User: The target is a quinol monooxygenase from Bacillaceae, and the binder is a nanobody, numbered sequentially rather than by an antibody scheme.

Target sequence: MIIIHAFIKVNPEKRDEFLAAADKVMAGSKAEEGNISYHLYEDTKEQNSFVMVEEWKDQEAVKFHRGAPHYIAFGAESKSLLLGAPQVKVFEAEKLQ

Starting nanobody: QLQLVESGGGLVQAGGSLRLSCTASGRTYFMGWFRQGPGKEREFVALIYWSSGSTYYADSVKGRFTISRDNAKNTLYLQMNSLKSEDTAVYYCAAGATGASTGKYKDYWGKGTRVTVSS

Co-folded model of the target and the binder:
Amino acid sequence: MIIIHAFIKVNPEKRDEFLAAADKVMAGSKAEEGNISYHLYEDTKEQNSFVMVEEWKDQEAVKFHRGAPHYIAFGAESKSLLLGAPQVKVFEAEKLQ
Amino acid sequence: QLQLVESGGGLVQAGGSLRLSCTASGRTYFMGWFRQGPGKEREFVALIYWSSGSTYYADSVKGRFTISRDNAKNTLYLQMNSLKSEDTAVYYCAAGATGASTGKYKDYWGKGTRVTVSS
Repeated sequence: MIIIHAFIKVNPEKRDEFLAAADKVMAGSKAEEGNISYHLYEDTKEQNSFVMVEEWKDQEAVKFHRGAPHYIAFGAESKSLLLGAPQVKVFEAEKLQ
Repeated sequence: QLQLVESGGGLVQAGGSLRLSCTASGRTYFMGWFRQGPGKEREFVALIYWSSGSTYYADSVKGRFTISRDNAKNTLYLQMNSLKSEDTAVYYCAAGATGASTGKYKDYWGKGTRVTVSS
């Protein structure tokens, strides 16, 4: 199983635009055969600081996802909405419980 | 269901030009072009957003390809100039839209149009 945490800091003036873009990429990503889960969370102590928490079956599922229209469109649309590049952490993991 | 119909593929000499078209049957959030060369995985070429008109290109095609949209005709174009043998592929139109019957976002794909660039 592959876990991805994408940490995203959003320009406060672009919040609504970002959330609309995120809704589309989440809908597309959840429809992928290799997706286990795909959720956006916000830091309760720092508005407009988000993490996308993703679970994928394997590395091939992640590779397929990164070639998908909804992923590429999100990357392109969101670039001008963010305060900087996302900080992405990728883990290979085994679910214990 | 949104339908995407490509046209304009063909055989062309290296250094030549070709223009692809894709007509969408309904509204889209974005449209774009992807391609799959022989023995290769499908890769991104170019994308345009409906509302903003913003365009995005893969590094391999920047300066040679131009994506554009005629909003009145719901038609996407890809102008391909200075073509190389490496551009030989099946070119797919893609779009993101909300499904009319489901109300849910989905990616849509055309059937593809073949471009062959000969030496």

How does this design sit on the target?

Advisor: It covers a mostly helical patch. Nanobody F30, F34, F44, L47 and W109 gather around target P69, I72 and A73, while Y49 and Y56 meet the region of target A76. Nanobody D107 hydrogen-bonds to target H70, Y29 and Y105 lie against target K24, and E41 forms a salt bridge with target K63. All structures and outcomes here are computed predictions, not measurements.

User: Is binding lower or higher after the nanobody mutations Y105→T and D107→Y?

Advisor: Much lower, in the prediction. Originally, Y105 spans target K24, A27, G28 and H70, and D107 sits against target P69 and H70. This candidate cannot be placed reliably, so its contacts are unknown. Losing the ring, the carboxylate or both may be responsible.

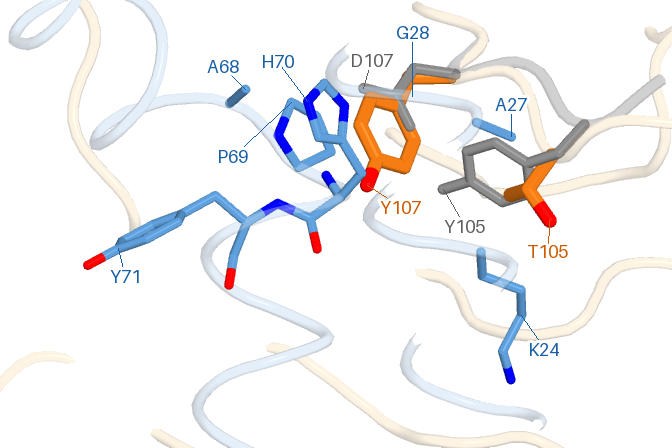
Y105→T and D107→Y overlaid on the earlier pose, with old side chains gray, new ones orange, and target residues including K24, P69 and H70 blue. Only one of the repeated predictions is pictured each time, with dashes for its possible hydrogen bonds; the description keeps to bonds found in a majority of the models.

User: What's the verdict on L47→I with Y105→V?

Advisor: Unfavourable, with much weaker predicted binding. I47 touches target A73 as leucine does, but V105 keeps only target A27, giving up K24, G28 and H70. Valine's short reach is the likelier cause, and a new contact between nanobody A94 and target P69 does not compensate.

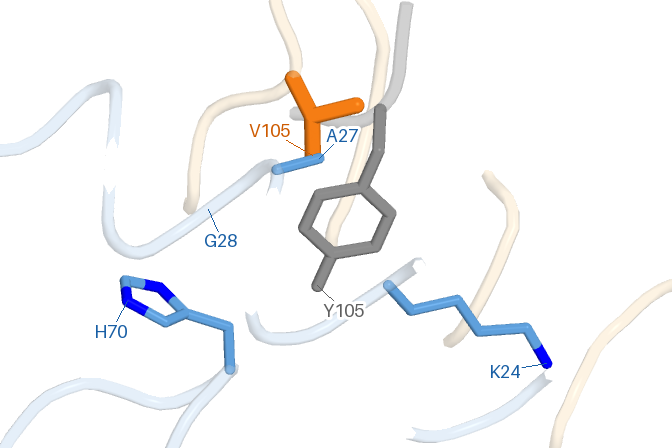
Y105→V beside target K24, A27, G28 and H70.

User: Characterise the binding outcome of S52→D with Y105→F.

Advisor: Impaired binding is predicted. Position 52 has no lasting target contact before or after. F105, lacking the hydroxyl, keeps target K24 and H70 but loses A27 and G28. Nanobody Y49 leaves target A73 and hydrogen-bonds to K24, while nanobody A94 gains target P69. Either mutation could underlie this rearrangement.

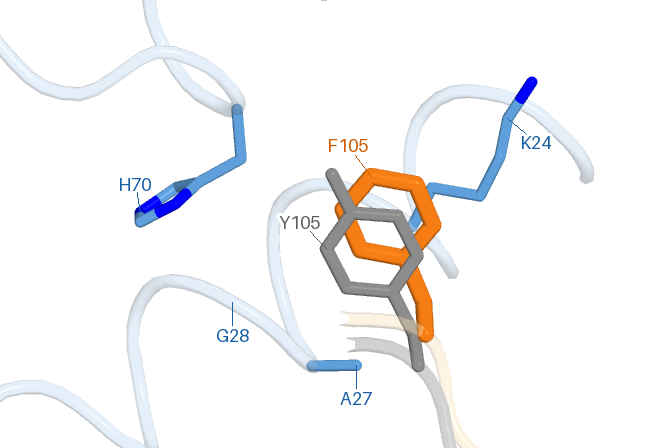
Y105→F with target K24, A27, G28 and H70.

User: Does F30→L with Y49→R favour binding or disfavour it?

Advisor: It strongly disfavours it, as modelled. In the starting design, F30 rests on target P69 and A73, while Y49 lies along target A73, A76 and E77 and hydrogen-bonds to the A73 backbone. No dependable arrangement emerges for the candidate. Removing a ring and adding a charge may both suit this largely nonpolar surface poorly.

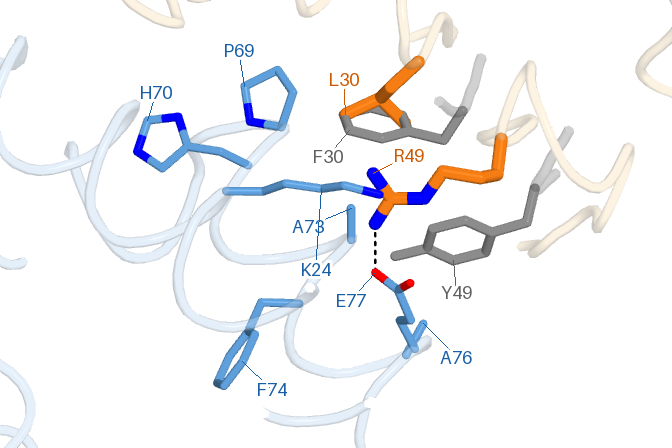
F30→L and Y49→R near target P69, A73, A76 and E77.

User: Is binding lower or higher after Y56→I and Y105→F?

Advisor: Higher, by prediction, so this becomes the current lead. I56 still touches target A76 but loses tyrosine's hydrogen bond to its backbone. F105 retains only target K24, and nanobody E41 comes near the like-charged target E60. These contacts do not explain the gain. Since Y105→F also appears in a losing candidate, its partner mutation seems to matter.

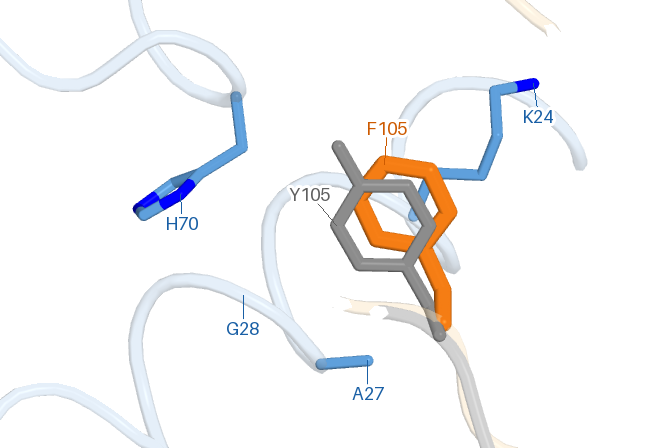
Y105→F alongside target K24, A27, G28 and H70.

User: What's the verdict on F105→Y with D107→S?

Advisor: Unfavourable: computed binding falls steeply. In the current lead, F105 touches target K24, and D107 nestles against target P69 and H70, hydrogen-bonding to the histidine's backbone and side chain. The candidate's placement is too uncertain to give contacts. Short, neutral serine may be a poor substitute for the carboxylate.

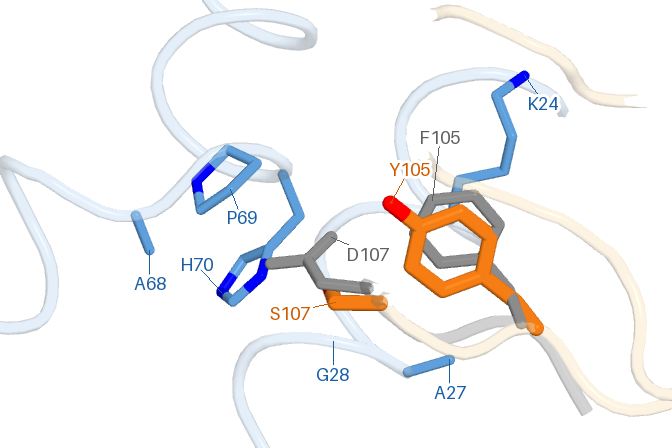
F105→Y and D107→S overlaid on the earlier pose, near target K24, P69 and H70.

User: Characterise the outcome of Y49→W with D107→Y.

Advisor: Severely impaired binding is expected, and no trustworthy fit emerges. The current lead's Y49 hydrogen-bonds to the backbone of target A73 and E77, while D107 holds target H70. Both replacements are bulkier and alter the bonding groups, so either could disrupt the fit.

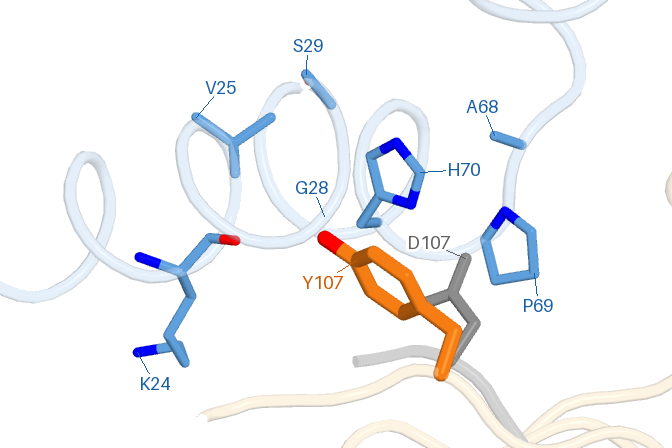
D107→Y superimposed on the earlier pose, with target G28, A68, P69 and H70.

User: Does A100→S with D107→S favour binding or disfavour it?

Advisor: It heavily disfavours predicted binding. Neither alanine nor serine at 100 consistently meets the target. S107 keeps target P69 and a hydrogen bond to H70, but loses the packing against H70 and the bond to its backbone. That points toward position 107, although an indirect effect of S100 remains possible.

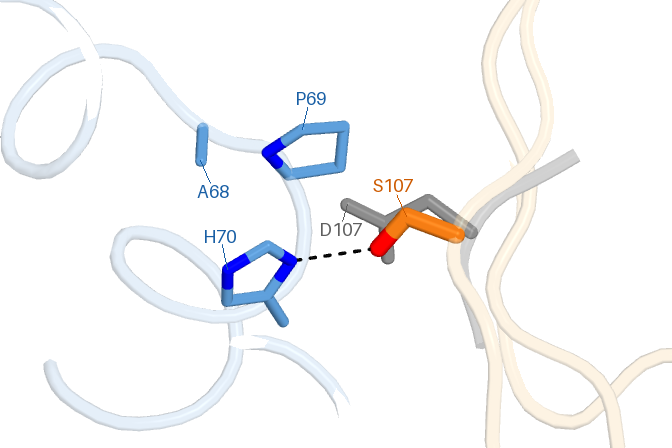
D107→S beside target A68, P69 and H70.

User: Is binding lower or higher after Y49→K and D107→L?

Advisor: Far lower, as computed, with the nanobody's position unresolved. Leucine's side chain cannot reproduce aspartate's hydrogen bonds to target H70. Lysine replaces the ring lying on target A73, A76 and E77 with a flexible, charged chain. Both are plausible costs.

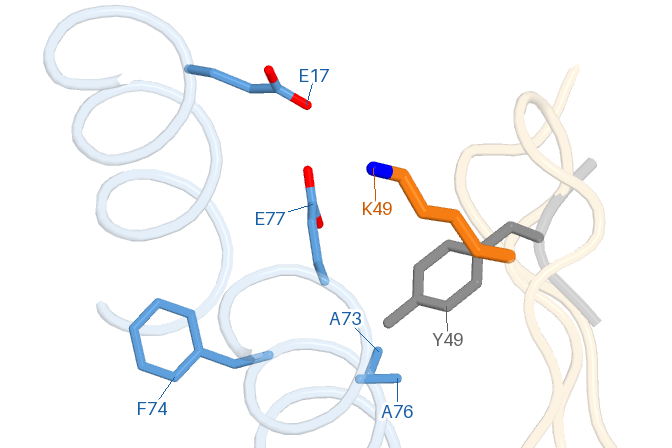
Y49→K near target A73, A76 and E77.

User: What's the verdict on F105→Y with D107→E?

Advisor: Unfavourable, with far weaker modelled binding. Yet Y105 adds target A27, G28 and H70 to its K24 contact, and E107 preserves aspartate's packing on target P69 and H70 and its hydrogen bonds. The contacts leave the drop unexplained. Glutamate's extra length might introduce strain, but that effect is not isolated.

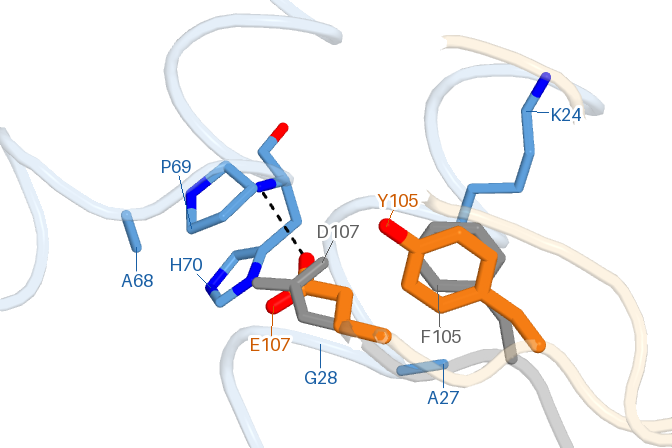
F105→Y and D107→E with target K24, A27, G28, P69 and H70.

User: Characterise the binding outcome of F105→Y with D107→A.

Advisor: Greatly impaired, according to the prediction. There is no credible placement from which to tell whether Y105 keeps phenylalanine's contact with target K24. Alanine's methyl group cannot hydrogen-bond to target H70, so the result fits a need for aspartate at 107.

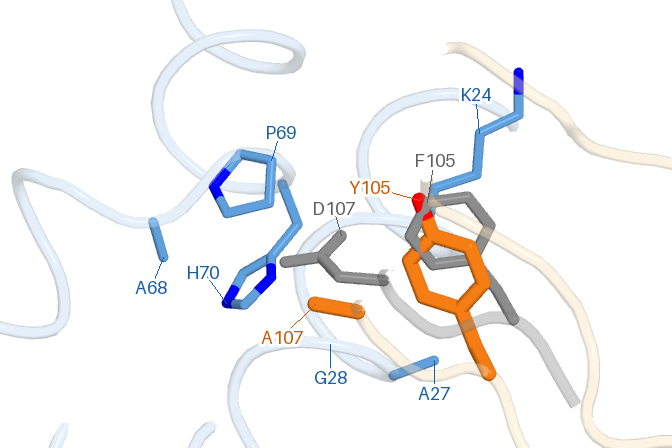
F105→Y and D107→A near target K24, P69 and H70.

User: Does A94→I with D107→Y favour binding or disfavour it?

Advisor: It is predicted to disfavour it sharply, leaving the new contacts uncertain. In the current lead, A94 and D107 both touch target P69, and D107 also bonds to target H70. Enlarging both side chains may crowd the proline and disrupt those bonds.

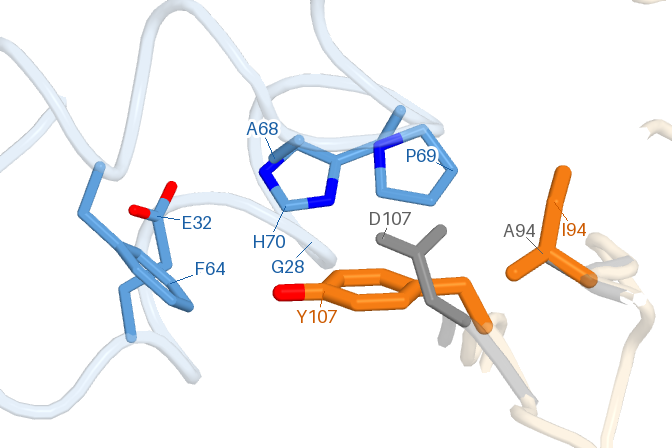
A94→I and D107→Y overlaid on the earlier pose, around target A68, P69 and H70.

User: Is binding lower or higher after L47→Y and F105→M?

Advisor: Much lower, as modelled, and the complex has no well-defined arrangement. Beforehand, L47 meets target A73 and F105 meets target K24. Tyrosine may be too large at 47, or flexible methionine may poorly replace a flat ring at 105.

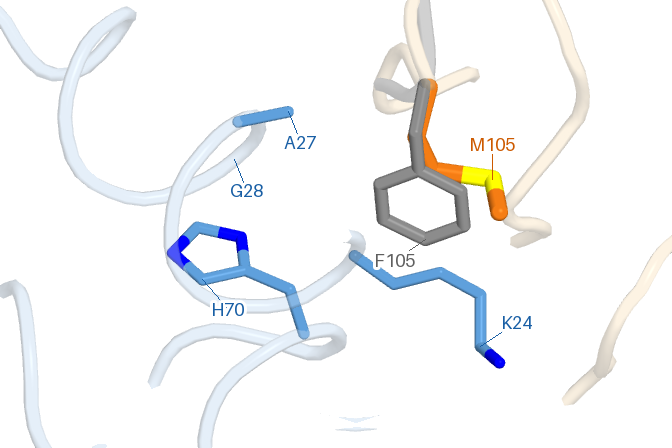
F105→M superimposed on the earlier pose, beside target K24, A27, G28 and H70.

User: What's the verdict on Y49→I with A97→G?

Advisor: Favourable: predicted binding improves, and both mutations join the current lead. I49 keeps the packing on target A73, A76 and E77 without tyrosine's hydrogen bonds to the backbone, suggesting that nonpolar contact suffices there. Position 97 has no stable target contact either way, though glycine could change how the loop bends. Nanobody E41 also no longer sits near target E60, which may ease repulsion.

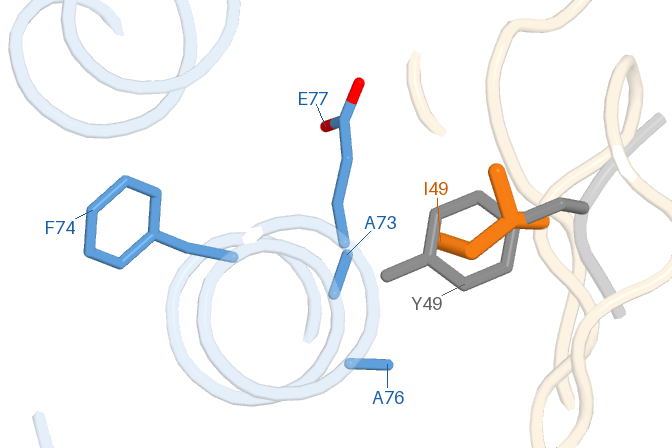
Y49→I with target A73, F74, A76 and E77.

User: Characterise the outcome of I49→Y with F105→Y.

Advisor: Impaired binding, by prediction. Y49 recovers its hydrogen bonds to the backbone of target A73 and E77. Y105 adds target G28 and H70 to K24 and A27, which F105 touches in the current lead. However, nanobody F30 loses target H70. Burying hydroxyls may cost more than the added contacts return, though the two mutations cannot be separated.

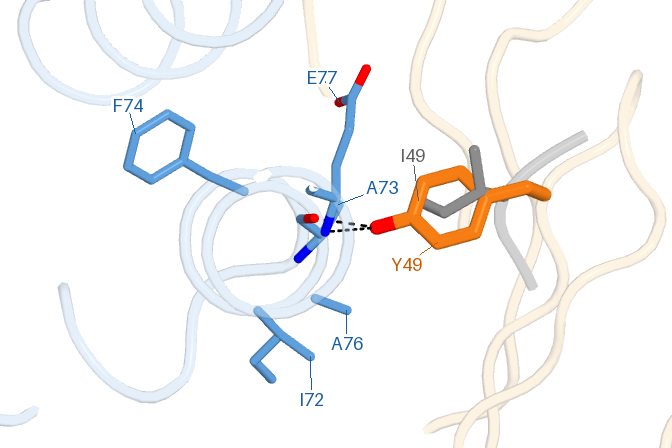
I49→Y beside target A73, A76 and E77.

User: Does G99→N with K106→R favour binding or disfavour it?

Advisor: It favours it in the prediction, making this the current lead. Position 99 forms no persistent target contact with either residue. R106 rests against target A31, whereas lysine has no regular partner. Arginine's longer reach may extend the interface, although N99 could contribute through loop shape.

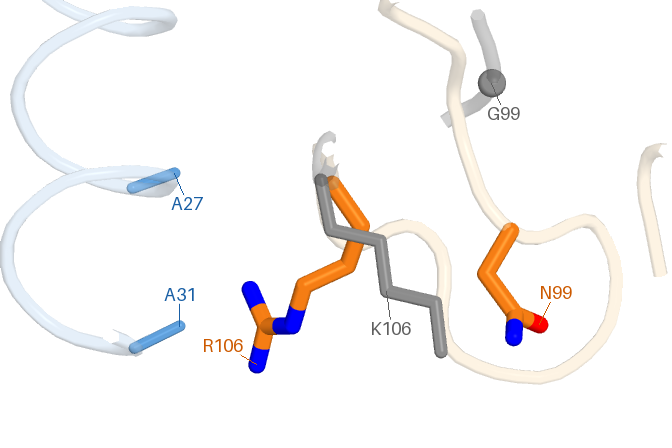
G99→N and K106→R with target A27 and A31.

User: Which design comes out best overall?

Advisor: The one carrying Y49→I, Y56→I, A97→G, G99→N, Y105→F and K106→R. Its predicted binding is far better than the starting design's, and its interface is modelled with confidence.

Final nanobody: QLQLVESGGGLVQAGGSLRLSCTASGRTYFMGWFRQGPGKEREFVALIIWSSGSTIYADSVKGRFTISRDNAKNTLYLQMNSLKSEDTAVYYCAAGGTNASTGKFRDYWGKGTRVTVSS

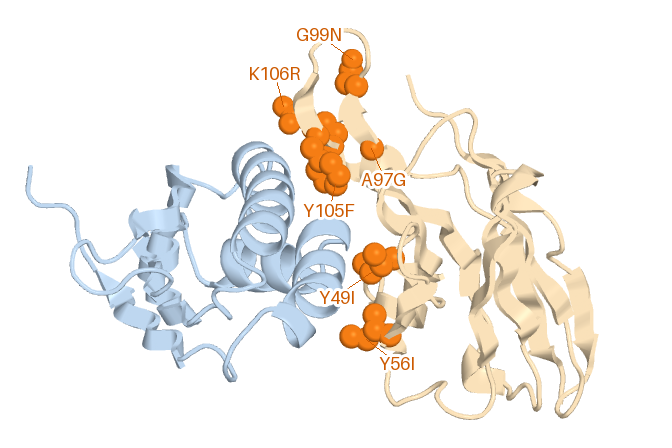
The whole final complex, with the target pale blue, the nanobody pale orange and side chains that differ from the start as orange spheres.

User: What does this target want from a binder?

Advisor: The predictions favour a nonpolar surface around target P69, I72 and A73, supplied by nanobody F30, F34, F44, L47, W109 and the small A94. Beside it, they favour aspartate at 107, hydrogen-bonded to target H70. Every candidate replacing that aspartate fares far worse, even with glutamate, though each also carries another mutation.

Along target A73 to E77, the best design uses isoleucines at 49 and 56. Against target K24 it has aromatic rings, Y29 and F105. At the edges, nanobody R106 reaches target A31 and nanobody E41 pairs with target K63. Because the mutations come in pairs, these preferences are inferences about combinations.

The predictions argue against candidates with a positive charge or tryptophan at 49, a non-aromatic residue at 30 or 105, or added bulk at 47 or 94. They also caution against chasing contacts alone, since extra hydrogen bonds and wider packing can accompany weaker predicted binding.